# Changing a minibinder against a Tremellomycetes cupin

The surface this binder covers is a patch of strands rich in valine, isoleucine and other nonpolar side chains, bordered by loops and dotted with hydrogen-bonding groups. It belongs to a cupin type-1 domain-containing protein from Tremellomycetes. The 65-residue binder meets it with two helices and the loops at both ends of its chain.

Target sequence: MSVNANASSSSAGTTVRPLRRIVTSHDPADVDGENVTFHDDAVPLKSVLDGQAHISPLYSSTGIPAHNPHVVTSQHIADAVAAVPGVVFPGGTNCQVTELAPNFKVGMHRTSSIDHNIIVEGSATLIVPDGKGGERRTVVRAGEVVVQTGTIHAWEAGPEGARWITVVVAANPVEIPDQQKKLEDVDF

Starting binder: SNEYNFTDQERKEYEELVREVRKKKKELRDFLRKSGGGDKAKVRELEKEVKEAKQDLRIFLQLFQ

Here is the predicted structure of the unmutated complex.
């Protein structure tokens, strides 16, 4: 392969299928919006946790409404991928792909964001606290969506594994009515 | 730890990634102190290593959406 999309993986796990990402742009000479081109890339996923999870950022934008560029270059895309400082892009949005190995569980967490999770392969169980020291669980399958508000949750892949896309929209912390209290991010 | 903790495996990798960022930052800081930044190619190399370590940590954290 002339481009080594998985060269940095050191885990004992596997290389997973890259994600095809298309970003559109106008040709630089196009002033009428009638000559649109594609950046068509195979985005490698980075292996973590000994190959039990694979992740990649896909794109980000600052602001809502976002700036809509006339021309998108390959460097513009690389910068948008690199700009996300962690889980939530402050004042903006980011898009990412996650894949979990069969039965693998990610621990409980909360972020100040509205996350649109679209399951694209396999299944994942969404796990949330029930207020009594236990959990509520629901299985989410390919083609189904979880809109995750600022609630604590965990993910567990089904027996076939799971791959999903998340669009993260930065949000203010959850505020508790009548107590002037906010629920903070869970920092790692 | 808090009730929203990493699993043991997640904590180990998180701590290693944080340690790597700290290590690369220290290597850059020590080089700048010793050399005054005169070898610009070496400074750029060390800055790239810090950036890469930070990127690895950021990508790991994106798992926790």
């Amino acid at each position: 392969m002339s481009v080594n999309a998985n060269a940095s993986s050191s885990s004992a796990g596997t290389t997973v299928r890259p994600l095809r990402r298309i970003v559109t742009s106008h040709d630089p000479a196009d002033v009428d919006g009638e000559n649109v081109t594609f950046h068509d890339d195979a985005v490698p996923l980075k292996s973590v946790l000994d190959g039990q999870a694979h992740i990649s950022p896909l794109y980000s934008s600052t602001g809502i409404p976002a700036h809509n560029p006339h021309v998108v270059t390959s460097q513009h895309i690389a910068d948008a991928v690199a700009a996300v400082p962690g889980v939530v892009f402050p004042g903006g949005t980011n898009c990412q792909v996650t894949e979990l190995a069969p039965n693998f569980k990610v621990g409980m967490h909360r972020t100040s964001s509205i996350d649109h999770n679209i399951i694209v392969e396999g299944s994942a169980t969404l796990i949330v606290p029930d207020g009594k020291g236990g959990e509520r669980r629901t299985v989410v399958r390919a083609g189904e969506v979880v809109v995750q508000t600022g609630t604590i949750h965990a993910w567990e892949a089904g027996p076939e594994g799971a791959r999903w896309i998340t669009v993260v929209v930065a949000a203010n912390p959850v505020e508790i009515p009548d107590q002037q209290k906010k629920l903070e991010d869970v920092d790692f | 730890s808090n009730e929203y903790n990493f699993t043991d495996q997640e904590r180990k990798e998180y701590e290693e990634l944080v340690r790597e960022v700290r290590k690369k930052k220290k290597e850059l800081r020590d080089f700048l102190r010793k050399s005054g930044g005169g070898d610009k190619a070496k400074v750029r190399e060390l800055e790239k290593e810090v950036k890469e370590a930070k990127q690895d940590l950021r990508i790991f954290l994106q798992l926790f959406q």

However plausible, all structures and binding effects here are computed, not measured. Each mutant is made from, and compared with, the current lead, initially the starting binder.

## F6->L + E13->W + L63->S

Binder F6 rests on target F188, binder E13 on target V48 and L49, and binder L63 on target A53, I55 and V106. With all three changed, the target is predicted to find the binder a far looser partner. No reliable complex emerges. Losing leucine's nonpolar packing may contribute, but the changes cannot be separated.

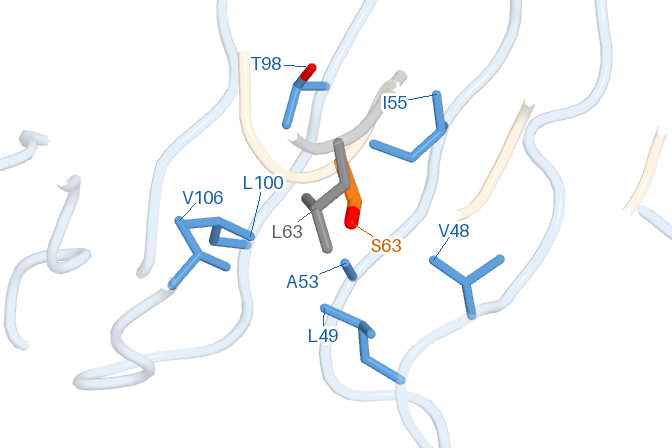
L63->S near target A53, I55 and V106, with the old side chain gray, the new one orange and target residues blue. Here and below, any dashes link polar atoms that lie close in one sampled model; the text follows the consensus of the predictions, so the two can differ.

## F64->R

Binder F64, in the C-terminal loop, touches target V106, H109 and F188. The mutant's predicted affinity is similar to the current lead's. Arginine loses target V106 but hydrogen-bonds to the backbone of target M108, which may compensate.

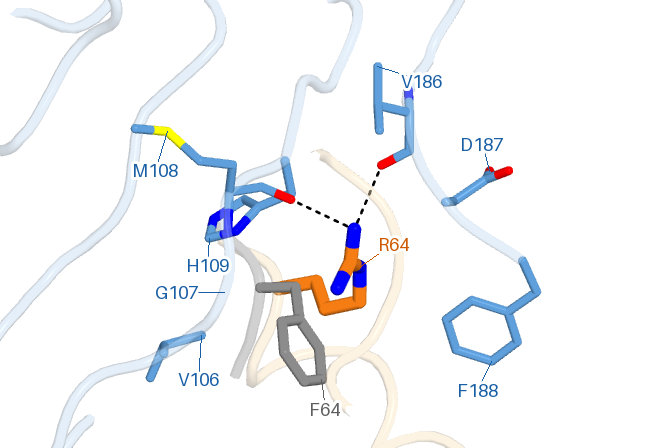
F64->R beside target V106, M108, H109 and F188.

## F60->T

Binder F60, in the second helix, lies against target V48 and L49. The sequence containing F60->T binds more loosely in the model. Threonine reaches only V48, suggesting that it is too small to cover this nonpolar patch.

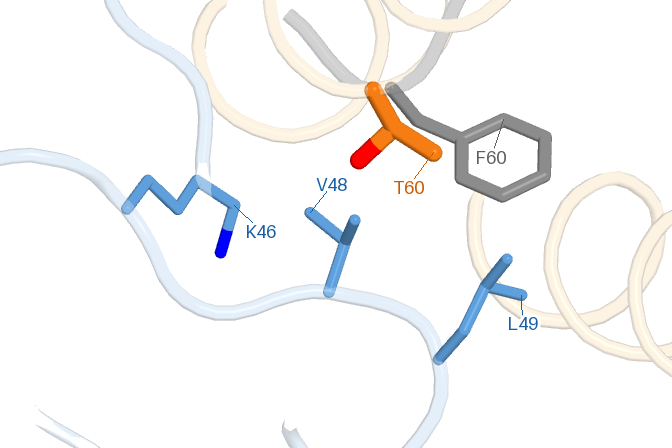
F60->T near target K46, V48 and L49.

## Q62->D

Binder Q62, also in the second helix, contacts target Q96 and hydrogen-bonds to the backbone of target G86. Calculations indicate that Q62->D is roughly neutral toward complex formation. Aspartate keeps the Q96 contacts and loses the G86 bond, which may be dispensable or offset by new contacts elsewhere.

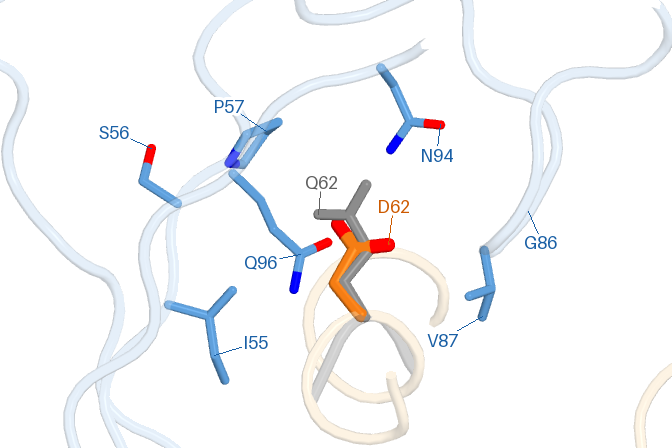
Q62->D near target G86 and Q96.

## L63->M

Binder L63 reaches from the second helix to target strand residues A53, I55 and V106. If methionine replaces it, the target is expected to find the binder a looser partner. Methionine trades target A53 for L49. Both side chains are nonpolar, so leucine's branched shape probably fits better.

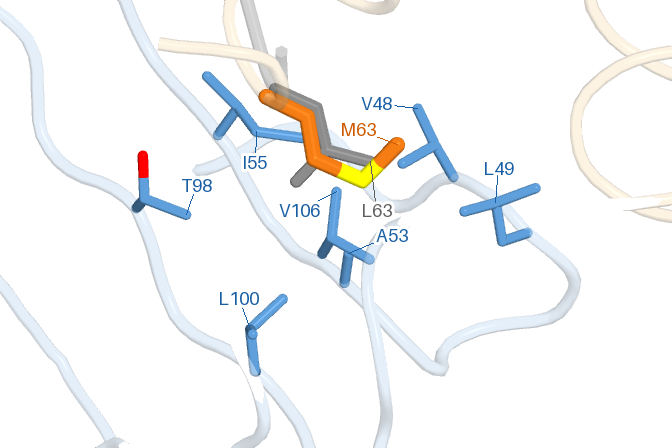
L63->M among target L49, A53, I55 and V106.

## Q65->N

The binder's last residue, Q65, touches target T166 and hydrogen-bonds to target Q96, while its backbone bonds to target H109, H153 and W155. Computed affinity with asparagine is about the same. The bonds to Q96 and W155 disappear and contact with target V87 appears, so glutamine's reach seems unnecessary.

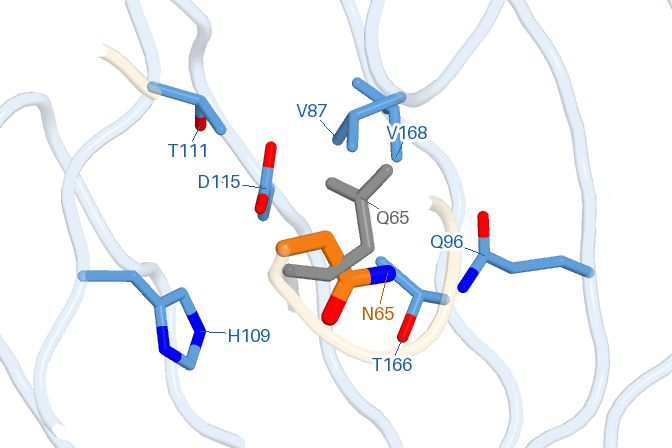
Q65->N near target V87, Q96, H109 and T166.

## F60->L

Leucine replaces the ring of binder F60, which covers target V48 and L49. This sequence is predicted to bind with essentially unchanged tightness. Unlike threonine, leucine keeps both partners, suggesting that sufficient nonpolar bulk matters more than aromaticity.

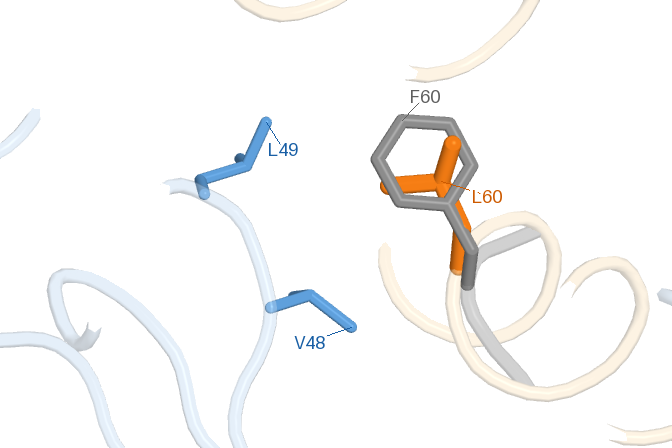
F60->L beside target V48 and L49.

## F60->R

Here arginine takes the place of binder F60 against target V48 and L49. Calculations indicate that this strongly disfavors complex formation. The binder cannot be placed with confidence, plausibly because burying a charge against nonpolar side chains is costly.

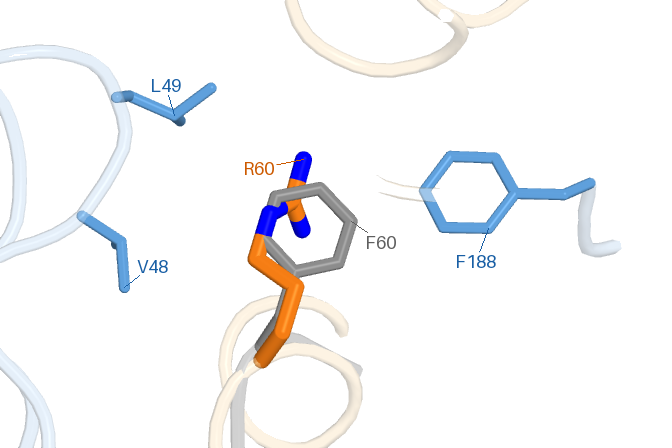
F60->R near target V48, L49 and F188.

## F6->Y

Binder F6, in the N-terminal loop, touches only target F188. With tyrosine there, the target is predicted to find the binder a tighter partner, and this mutant becomes the current lead. Tyrosine also contacts target H109, V186 and D187, and hydrogen-bonds to the V186 backbone. Its hydroxyl probably adds a polar anchor while preserving the ring's packing.

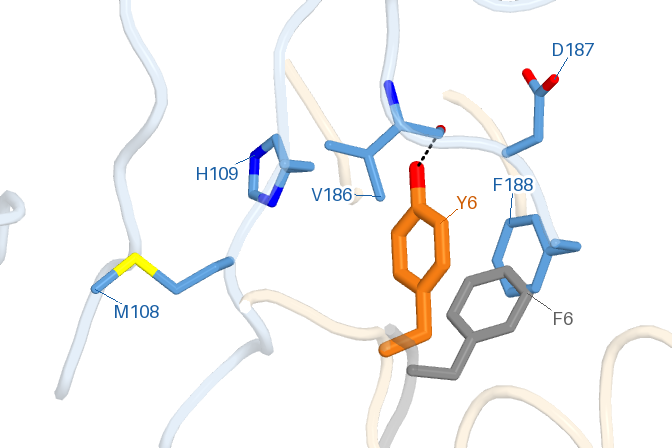
F6->Y among target H109, V186, D187 and F188.

## R58->N + Q62->M + Q65->V

In the current lead, binder R58 touches target P85, binder Q62 touches target Q96, and binder Q65 lies against target V87 and V168. Predicted affinity is higher for the triple mutant, and all three changes are carried forward.

Binder N58 stays on target P85. Binder M62 adds target I55, P57, V84 and G86. Binder V65 nestles against target V87, Q96, W164 and T166, its backbone bonding to target H109, H153 and W155. Better nonpolar filling is a likely reason, though no single change can take the credit.

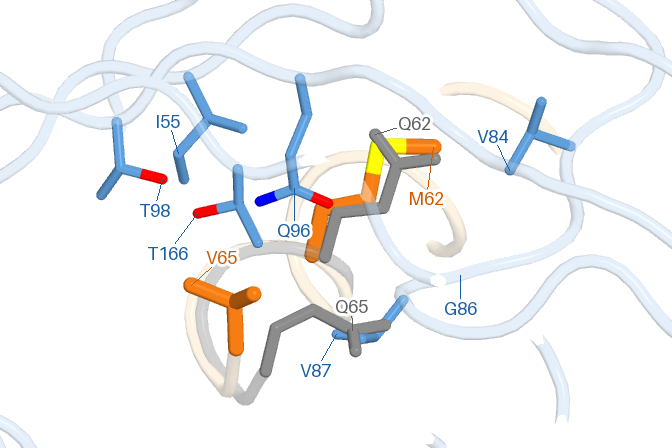
Q62->M + Q65->V near target I55, V84, V87, Q96 and T166.

## Q9->R

Binder Q9, in the first helix, leans on target L49 and hydrogen-bonds to its backbone. The sequence containing Q9->R binds about as tightly in the model and is not kept. Arginine retains those contacts and adds a salt bridge to target D50, whose benefit may be cancelled by the cost of shedding water.

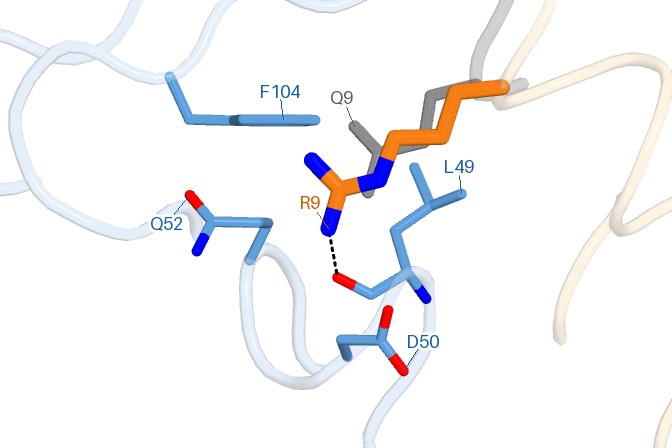
Q9->R beside target L49 and D50.

## N5->Q

Binder N5, in the N-terminal loop, has no lasting contact with the target. Calculations find N5->Q about neutral toward complex formation. Glutamine finds no stable partner either, which probably explains the result.

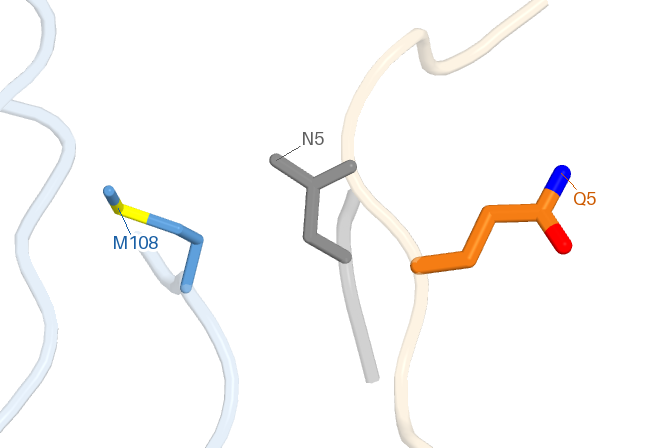
N5->Q near target M108.

## E13->T + M62->Y + F64->I

Binder E13 hydrogen-bonds to the backbone of target L49, binder M62 sits by target I55, P57 and V84, and binder F64 touches target V106, H109 and F188. With these changes, the target is expected to find the binder a far looser partner.

Binder T13 only grazes target L49, binder Q9 lets go of it, and binder I64 misses target V106. Binder Y62 gains contacts, including a hydrogen bond to the backbone of target V84. The losses may outweigh the gains, or tyrosine may crowd its site; this mutant cannot tell us which.

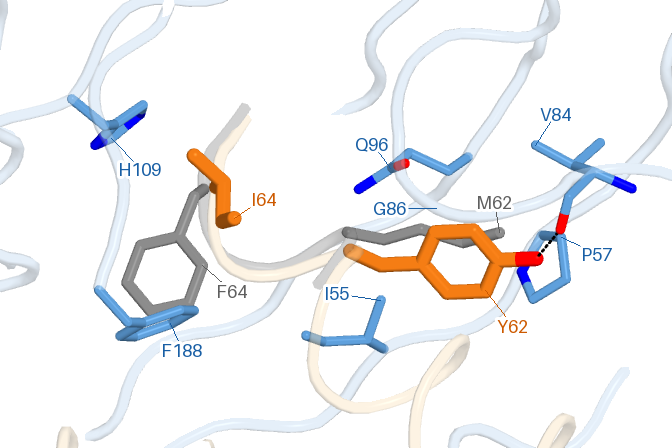
M62->Y + F64->I near target I55, V84, H109 and F188.

## N5->S

Serine now replaces binder N5, which makes no consistent target contact. Computed affinity is similar to the current lead's. Serine merely brushes target M108 and V186, again suggesting a peripheral position.

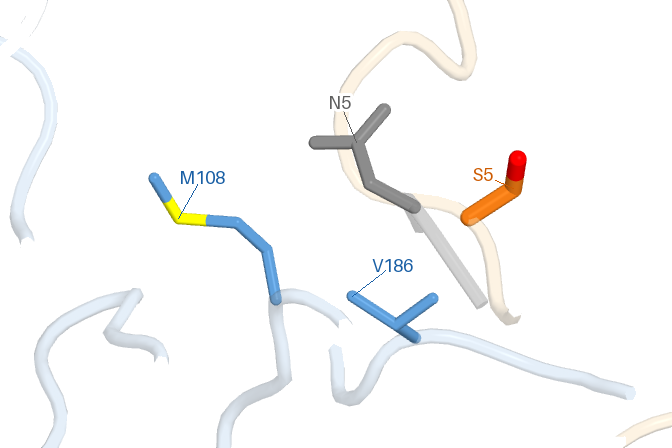
N5->S near target M108 and V186.

## N5->M + F64->Q + V65->S

Binder N5 lacks a steady partner, binder F64 meets target V106, H109 and F188, and binder V65 meets target V87, Q96, W164 and T166. The sequence with these changes is predicted to bind more loosely.

Binder M5 makes only glancing contacts. Binder Q64 exchanges target V106 for V87 and T111, while binder S65 hydrogen-bonds to target Q96 but loses target V87 and W164. A more polar tail probably suits this surface less, although the individual effects are unresolved.

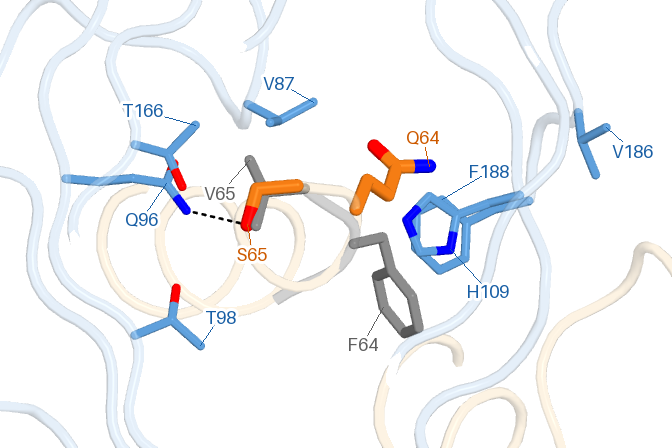
F64->Q + V65->S near target V87, Q96, H109 and T166.

## F64->W

Binder F64 still lies against target V106, H109 and F188, with its backbone bonded to H109. Calculations indicate that F64->W favors complex formation, and it joins the current lead. Tryptophan keeps the same partners, so their identities do not explain the gain. Its larger ring may cover them more fully.

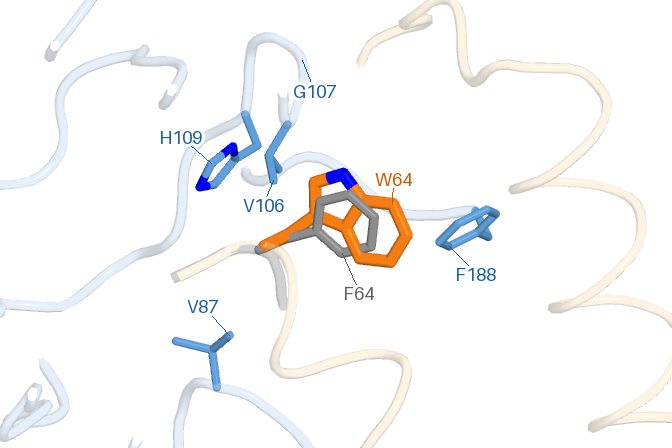
F64->W among target V106, H109 and F188.

## The final design

The best design carries F6->Y + R58->N + Q62->M + F64->W + Q65->V. It is predicted to bind far better than the starting binder, with a confidently modelled interface.

Final sequence: SNEYNYTDQERKEYEELVREVRKKKKELRDFLRKSGGGDKAKVRELEKEVKEAKQDLNIFLMLWV

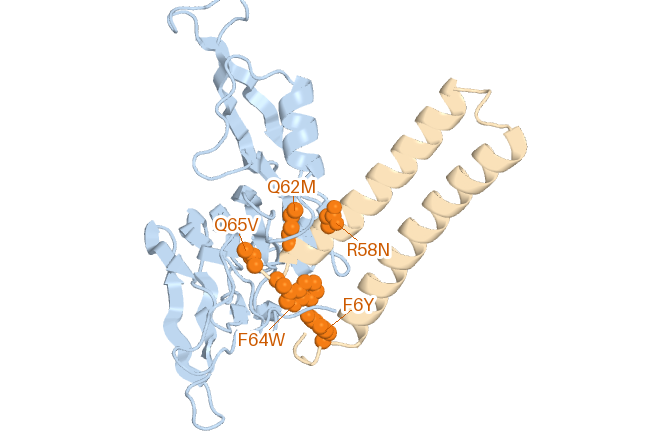
The whole final complex, with the target pale blue, the binder pale orange and side chains that differ from the start as orange spheres.

## What this target wants from a binder

The predictions favor an interface carried by nonpolar side chains on the binder's second helix and tail. Binder position 60 suits phenylalanine or leucine against target V48 and L49, and position 63 prefers leucine against target I55 and V106. Binder position 64 tolerates arginine but does best with tryptophan. Binder M62 and V65 are favored as a set with N58, with the tail's backbone hydrogen-bonded to target H109, H153 and W155.

At the other end of the binder, the predictions favor tyrosine at position 6, beside target D187 and F188. Binder Q9 and E13 on target L49, and binder D56 and I59 on target K46, persist in the final model, though their individual worth is uncertain.

The predictions argue against threonine or arginine at binder position 60, methionine at 63, and the tested combinations that put serine at 63, pair tyrosine at 62 with isoleucine at 64, or make both 64 and 65 polar. Little is expected from swapping polar residues at binder position 5 or adding a salt bridge at position 9.